# Reading a minibinder's interface with bacteriohemerythrin

The starting design is a 72-residue minibinder that rests two helices against a largely helical face of bacteriohemerythrin from Cohaesibacter.

Target sequence: MTLIEWEEGRHLVGVDEMDSVHQEFTLIVNRLGETQDPSIFKSLFIQLLEHTQEHFALEDQLMEETGFRGFEDHREEHERVLKQMNYINEKVQAGNLDFGRAFVEDLPRWFDLHADTMDNALAVHLKAAPEADSFAV

Starting binder: LSKRLMSGYKLALREQSEVTAKLPPSPRDRRFLRLIDRFIEAAFAVNDDPDNQDLIDNANDLYDQIIDFINQ

The two are predicted to dock like this:
Amino acid sequence: MTLIEWEEGRHLVGVDEMDSVHQEFTLIVNRLGETQDPSIFKSLFIQLLEHTQEHFALEDQLMEETGFRGFEDHREEHERVLKQMNYINEKVQAGNLDFGRAFVEDLPRWFDLHADTMDNALAVHLKAAPEADSFAV
Amino acid sequence: LSKRLMSGYKLALREQSEVTAKLPPSPRDRRFLRLIDRFIEAAFAVNDDPDNQDLIDNANDLYDQIIDFINQ
């Protein structure tokens, strides 16, 4: 089942690095929604966790380097999500996929909310920097 | 896991996502997030020991508390 239908008018925040990791996120989530094979689901959930760690590290670095005022609240949400994903991953790897499937089914809603609020605020911040023109292209 | 408790788990995830989108969280939001965490853990515990009525009762009590919180 395709869980996220990528729509450029809704999902792009206008910063290439963020848009790129957001697109990869949607691909991994959709593969998790499509697979019926428990072994493939387990492997894809680890890929989701690793991608999310890299995604949040990128955003945390951008926020710190540019002095984004919302950094602490945004980082706290990143930490919460990773802690939750790690806990659910333990259940998934132990063979309980139902919690993992329900988590993955909620991710599109979380992603839309996170992108519309925290990531959009960061993207606006980055585009307002004196050299932001290179980000906005 | 019962159909009711799985539905509660899905509701808890949805509520969590909505609360955390509203930064910064108020003290009330933080209490709700802690209640949500307790319920999710309780649902996991029931799944690990599905014939344990004490665990089932605890998970249902926490789910009821979530519903009450939403309706405040």

All structures and binding outcomes here are predictions, with no experimental measurements behind them.

Along binder helix 1, Met6, Tyr9, Lys10 and Leu13 cover a hydrophobic patch formed by target Phe99, Ala102 and Phe103. Farther along, binder Gln16, Ser17, Glu18 and Thr20 meet polar target residues, including Glu77, Arg80, Asp106 and Arg109. Helix 2 brings Phe44, Asn47 and Asp48 to the region around target Tyr87, Lys91 and Phe99.

Each mutant is made from, and compared with, the reference: the best design so far, initially the starting one.

## The patch around target Phe99

The first mutant changes binder Tyr9 to Leu, Ile40 to Phe and Phe44 to Glu. Tyr9 lies against target Phe99 and Ala102, Ile40 grazes Gln84, and Phe44 touches Tyr87, Lys91 and Phe99. With these substitutions, the binder is predicted to grip the target far worse. Phe40 reaches target Phe99 and Glu44 forms a salt bridge with Lys91, but the binder shifts. The new contacts apparently cannot make up for the original aromatic packing.

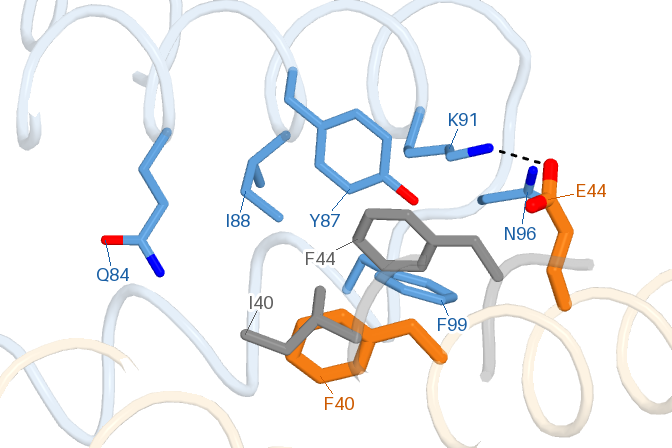
Binder Phe44 to Glu and Ile40 to Phe near target Tyr87, Lys91 and Phe99, with old side chains gray, new ones orange and target residues blue. Dashes in these pictures mark polar contacts in a single prediction; a bond that most other predictions lack is treated as absent in the text.

Binder Phe44 to Arg replaces only the ring that meets target Tyr87, Lys91 and Phe99. This makes predicted binding weaker. Arginine stays against target Tyr87 but leaves the other partners and approaches the positive Lys83. Lost packing and charge repulsion may both contribute.

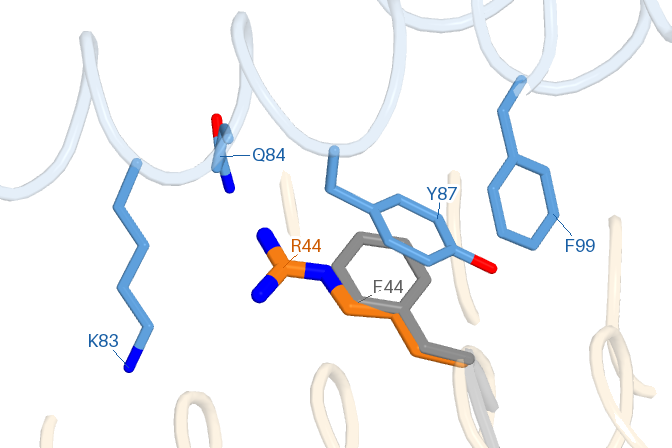
Binder Phe44 to Arg near target Lys83, Tyr87 and Phe99, with the old binder overlaid on the new pose.

Binder Tyr9 to Leu, alone, removes a side chain that touches target Phe99 and Ala102 and hydrogen-bonds to the Phe99 backbone. Relative to the reference, it seems to disfavor complex formation in the model. Leucine retains only the packing against Phe99, and a new salt bridge from binder Lys10 to target Glu105 does not compensate. The smaller side chain probably fits the patch less well.

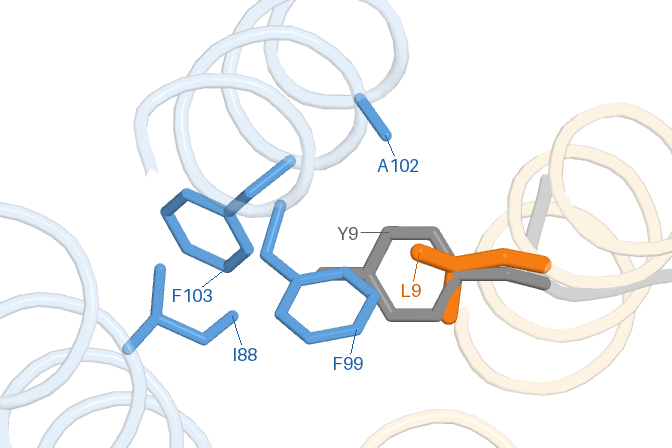
Binder Tyr9 to Leu beside target Ile88, Phe99, Ala102 and Phe103.

## Along helix 1 and across to helix 2

The next mutant combines binder Tyr9 to Ile, Arg14 to Trp and Thr20 to Tyr. Tyr9 covers the hydrophobic patch, Arg14 lies against target Arg109, and Thr20 hydrogen-bonds to target Glu77. Once these are in the sequence, affinity is expected to be far lower. No reliable bound arrangement emerges, so contacts cannot tell us which substitution is responsible.

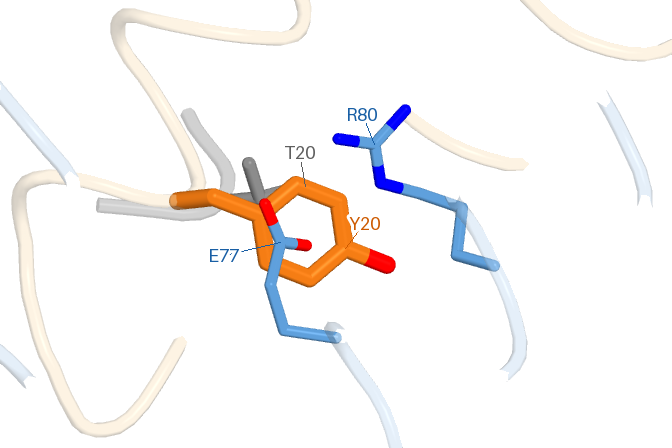
Binder Thr20 to Tyr beside target Glu77 and Arg80.

Binder Tyr9 to Trp comes with Gln16 to Lys and Asp48 to Glu. In the reference, Tyr9 meets target Phe99, Gln16 hydrogen-bonds to Arg80 and Gln84, and Asp48 pairs with Lys91. With this set, the modelled grip is worse. Trp9 additionally reaches target Ile88 and Phe103, and Glu48 keeps the salt bridge. However, Lys16 puts a positive charge beside target Arg80, and binder Ser17 and Thr20 lose their hydrogen bonds. These polar costs may outweigh the extra packing.

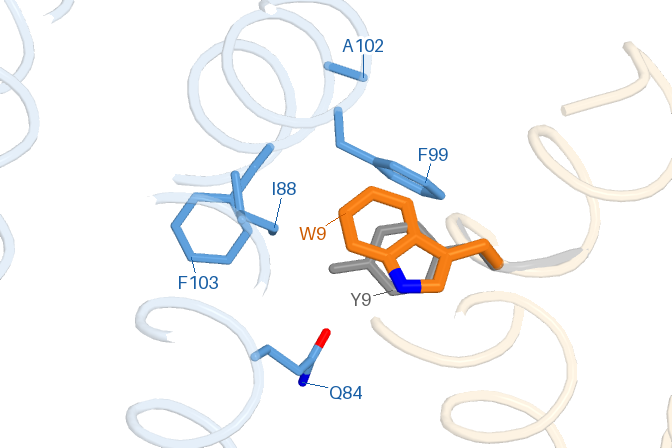
Binder Tyr9 to Trp among target Ile88, Phe99 and Phe103, with the old binder overlaid on the new pose.

Binder Gln16 to Glu turns the amide bonded to target Arg80 and Gln84 into a similarly sized acid. It makes essentially no difference to computed binding, and the reference stays. Glu16 forms a salt bridge with Arg80 and still bonds to Gln84. The cost of stripping water from a charge may cancel the added attraction.

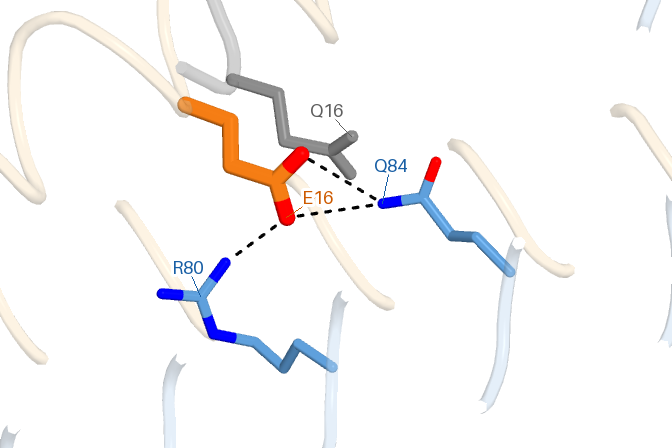
Binder Gln16 to Glu facing target Arg80 and Gln84.

Another mutant takes binder Tyr9 to Asp, Glu18 to Met and Ile40 to Trp. The original residues respectively cover target Phe99, pair with Arg109 and brush Gln84. Relative to the reference, the combination is predicted to strongly disfavor complex formation. The binder cannot be placed with confidence. An acid facing the hydrophobic patch and the removal of a salt bridge are both plausible causes.

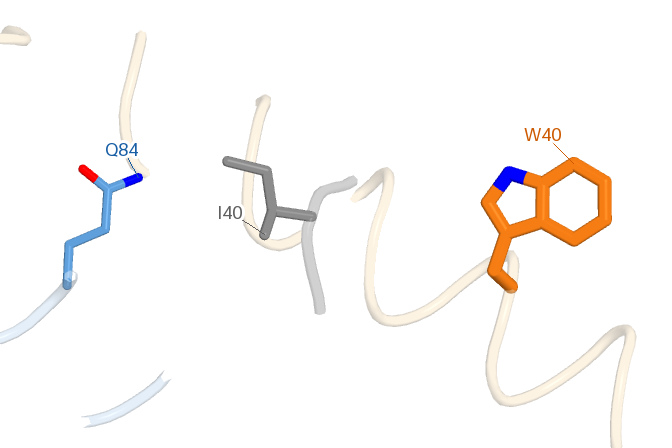
Binder Ile40 to Trp near target Gln84, with the mutant overlaid on the reference pose.

Binder Met6 to Arg, Glu18 to Leu and Asp48 to Glu alter the packing against target Asp98 and Phe99 and the side chains paired with target Arg109 and Lys91. Once they are introduced, predicted affinity is much lower. There is no dependable pose to inspect, though leucine cannot form a salt bridge and arginine may be a poor partner for the hydrophobic patch.

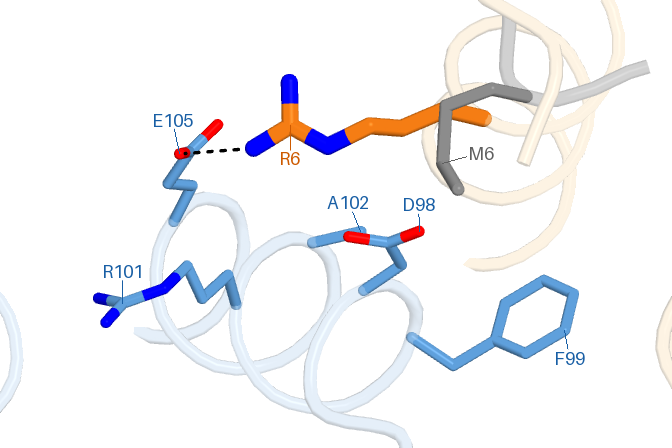
Binder Met6 to Arg near target Asp98, Phe99 and Arg101.

Binder Phe44 to Asp puts a short acid where the ring meets target Tyr87, Lys91 and Phe99. With this substitution alone, the binder is expected to hold the target far less well. The model settles on no convincing complex. As with arginine, a charged group seems unable to replace the broad nonpolar surface of the ring.

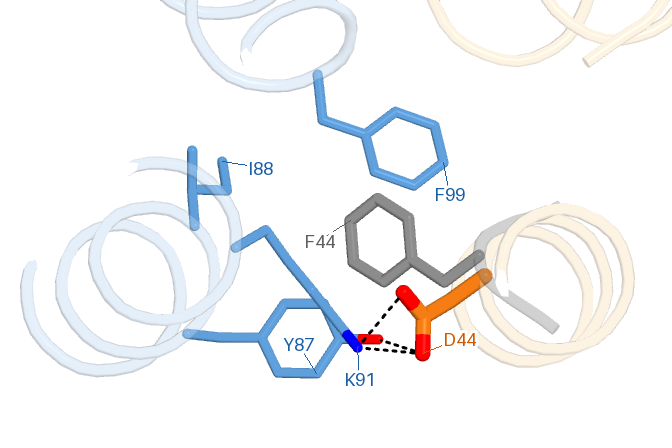
Binder Phe44 to Asp among target Tyr87, Ile88, Lys91 and Phe99.

Binder Thr20 to Lys lengthens a side chain that hydrogen-bonds to target Glu77 and touches Arg80. It leaves predicted binding about the same and is not kept. Lysine forms a salt bridge with Glu77 but also sits near Arg80, so attraction and repulsion may balance. When adding a charge, check all of its neighbors.

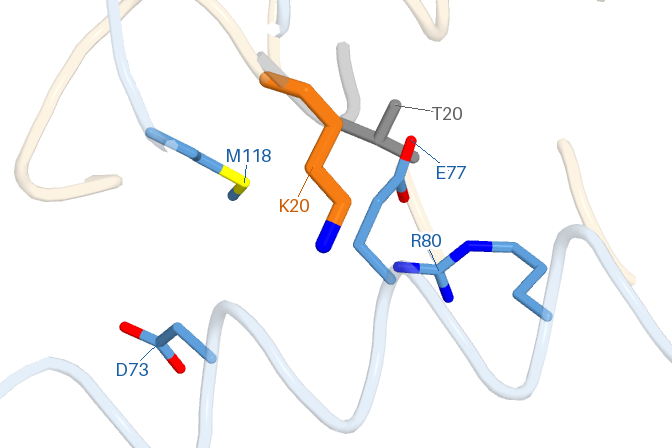
Binder Thr20 to Lys near target Asp73, Glu77 and Arg80.

## The binder's N-terminus

Binder Leu1 to Met changes a loop residue that leans on target Phe99. Relative to the reference, it seems to favor complex formation in the prediction, and this mutant becomes the reference. Met1 itself has no persistent target contact here, while binder Leu5 now reaches target Phe99 and Phe44 reaches Asn96. The benefit may be indirect, as the contacts do not clearly explain it.

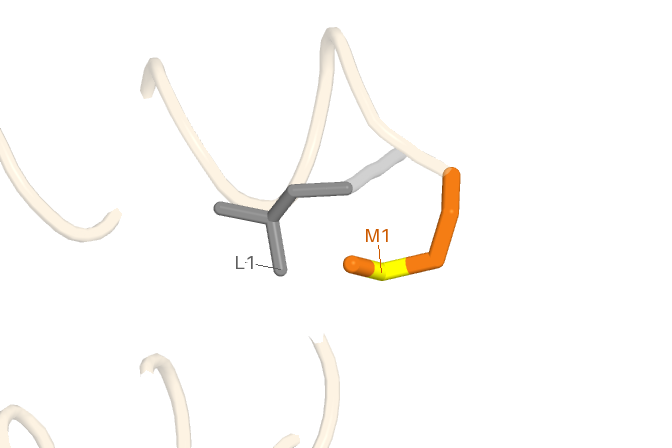
Binder Leu1 to Met, with the old binder overlaid on the new pose and no target residue near enough to draw.

## The aromatic cluster and its polar surroundings

With Met1 in place, binder Lys10 to Trp joins Phe44 to Glu and Asn47 to Trp. Lys10 touches target Ala102, Phe44 nestles among Tyr87, Ile88, Lys91, Asn96 and Phe99, and Asn47 hydrogen-bonds to Asn96. Once these substitutions are present, computed affinity is far lower. Both tryptophans reach target Phe99, but the binder moves and Glu44 retains only Tyr87. Losing the ring at 44 is a likely contributor, although this mutant does not isolate it.

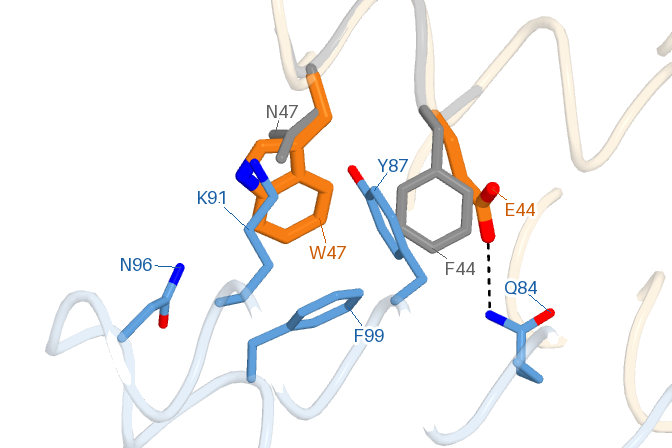
Binder Phe44 to Glu and Asn47 to Trp near target Tyr87, Asn96 and Phe99, with the old binder overlaid on the new pose.

Next come binder Pro25 to Lys, Phe44 to Tyr and Asn47 to Asp. Pro25 is a loop residue without a regular target partner, Phe44 sits against target Tyr87 and Phe99 among others, and Asn47 meets Asn96 and Phe99. With these changes, the binder is predicted to grip better, and all three pass into the new reference. Tyr44 preserves the aromatic packing, Asp47 keeps its partners while adding a salt bridge to target Lys91, and Lys25 just reaches target Met118. The salt bridge is a plausible explanation, but the contributions cannot be separated.

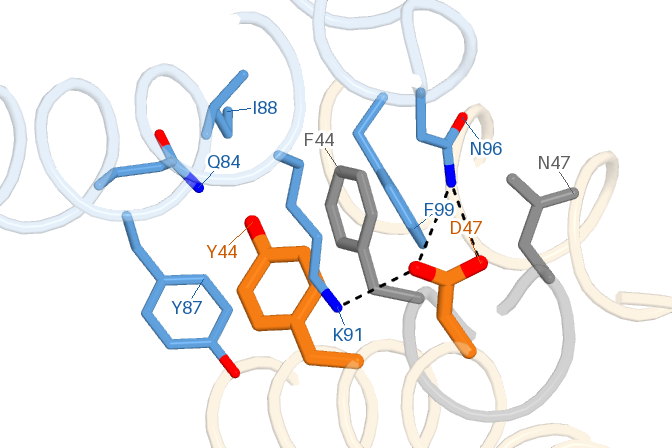
Binder Phe44 to Tyr and Asn47 to Asp beside target Tyr87, Lys91, Asn96 and Phe99.

From this reference, a mutant changes binder Leu13 to Val, Gln16 to Ile and Lys25 to Arg. Leu13 covers target Ala102, Phe103 and Asp106, Gln16 bonds to Arg80 and Gln84, and Lys25 skims Met118. The set makes modelled binding much weaker. Arg25 gains a salt bridge with target Glu76, but Val13 reaches only Asp106 and the Ile16 side chain cannot hydrogen-bond. The losses along helix 1 probably dominate.

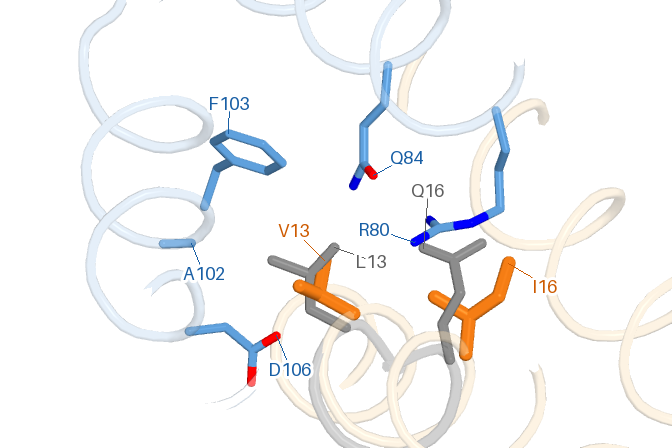
Binder Leu13 to Val and Gln16 to Ile facing target Arg80, Gln84, Phe103 and Asp106.

Binder Tyr44 to Gln replaces the ring against target Tyr87 and Phe99 with a neutral amide. Relative to the reference, it is predicted to disfavor complex formation. Glutamine touches the same residues, while binder Gln16 loses its bond to target Gln84. A flexible polar side chain probably packs less effectively than a ring, even with the same neighbors.

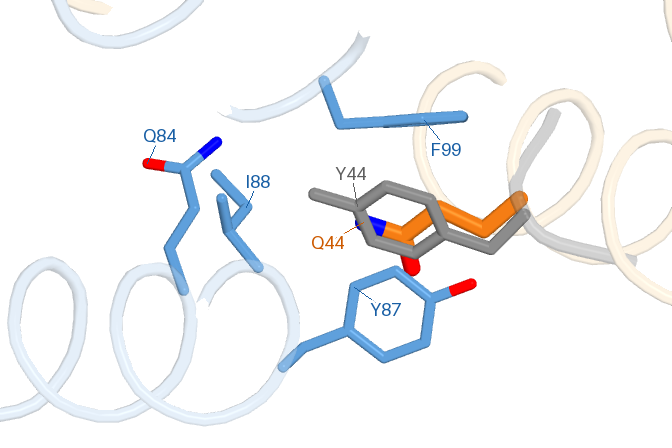
Binder Tyr44 to Gln beside target Tyr87, Ile88 and Phe99.

## Helix 1 near target Ala102

Binder Tyr9 to His, Arg14 to Lys and Leu23 to Met come together. Tyr9 touches target Phe99 and Ala102, Arg14 adjoins Arg109, and Leu23 rests on Asp73, Thr117 and Met118. Once all three are in the sequence, expected affinity is far lower. The pose is too uncertain to assign a cause, but substitutions that look conservative need not be harmless together.

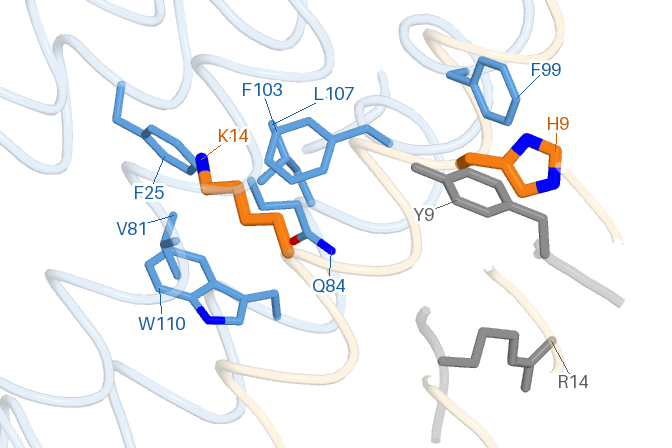
Binder Tyr9 to His and Arg14 to Lys with target Phe99, Phe103 and Trp110, the mutant overlaid on the reference pose.

Binder Lys10 to Glu reverses the charge of a residue lying against target Ala102. With this substitution, the predicted grip is far worse, and no trustworthy pose remains. Repulsion from target Glu105 and Asp106 is a possible cause, since Lys10 comes close enough to pair with Glu105 in the single Tyr9 to Leu mutant.

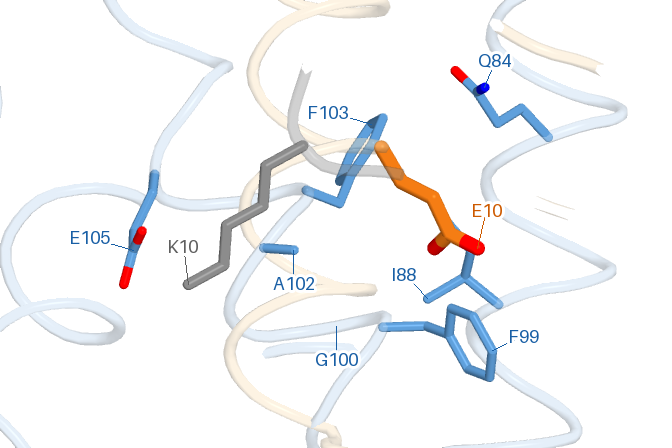
Binder Lys10 to Glu with target Phe99, Ala102 and Glu105, the mutant overlaid on the reference pose.

## The interface as a whole

The best design carries Leu1 to Met, Pro25 to Lys, Phe44 to Tyr and Asn47 to Asp. It is predicted to bind far better than the start, with a confidently modelled interface in which Met1 now touches target Phe99.

Final binder: MSKRLMSGYKLALREQSEVTAKLPKSPRDRRFLRLIDRFIEAAYAVDDDPDNQDLIDNANDLYDQIIDFINQ

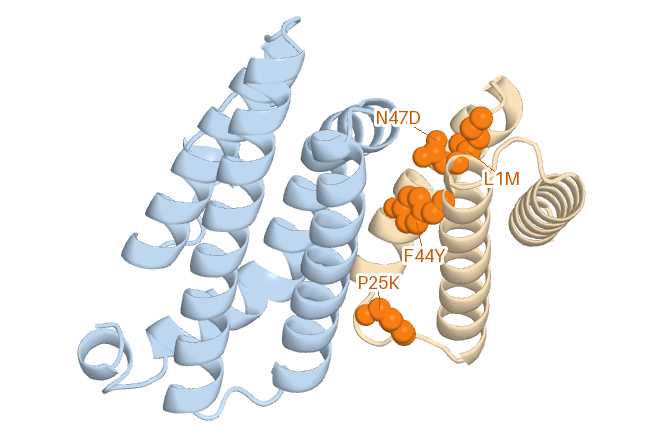
The final complex, with the target pale blue, the binder pale orange and the side chains that differ from the start as orange spheres.

The predictions favor a binder that covers the hydrophobic surface around target Phe99 and Tyr87. That means an aromatic ring, Phe or Tyr, at binder position 44, and Tyr in preference to Leu at 9. The fit of Tyr9 probably matters more than its hydrogen bond, which the best design lacks. Met is favored over Leu at position 1. Met6 and Leu13 complete the patch, though they are replaced only in combinations.

Around this core, the favored design matches the target's polar groups: binder Asp47 and Asp48 pair with target Lys91, and binder Glu18 with target Arg109. Either Gln or Glu at 16 suits target Arg80 and Gln84, and either Thr or Lys at 20 suits target Glu77. The predictions argue against an acid at position 10, against charged or amide side chains at 44, and against trading aromatic packing for a salt bridge.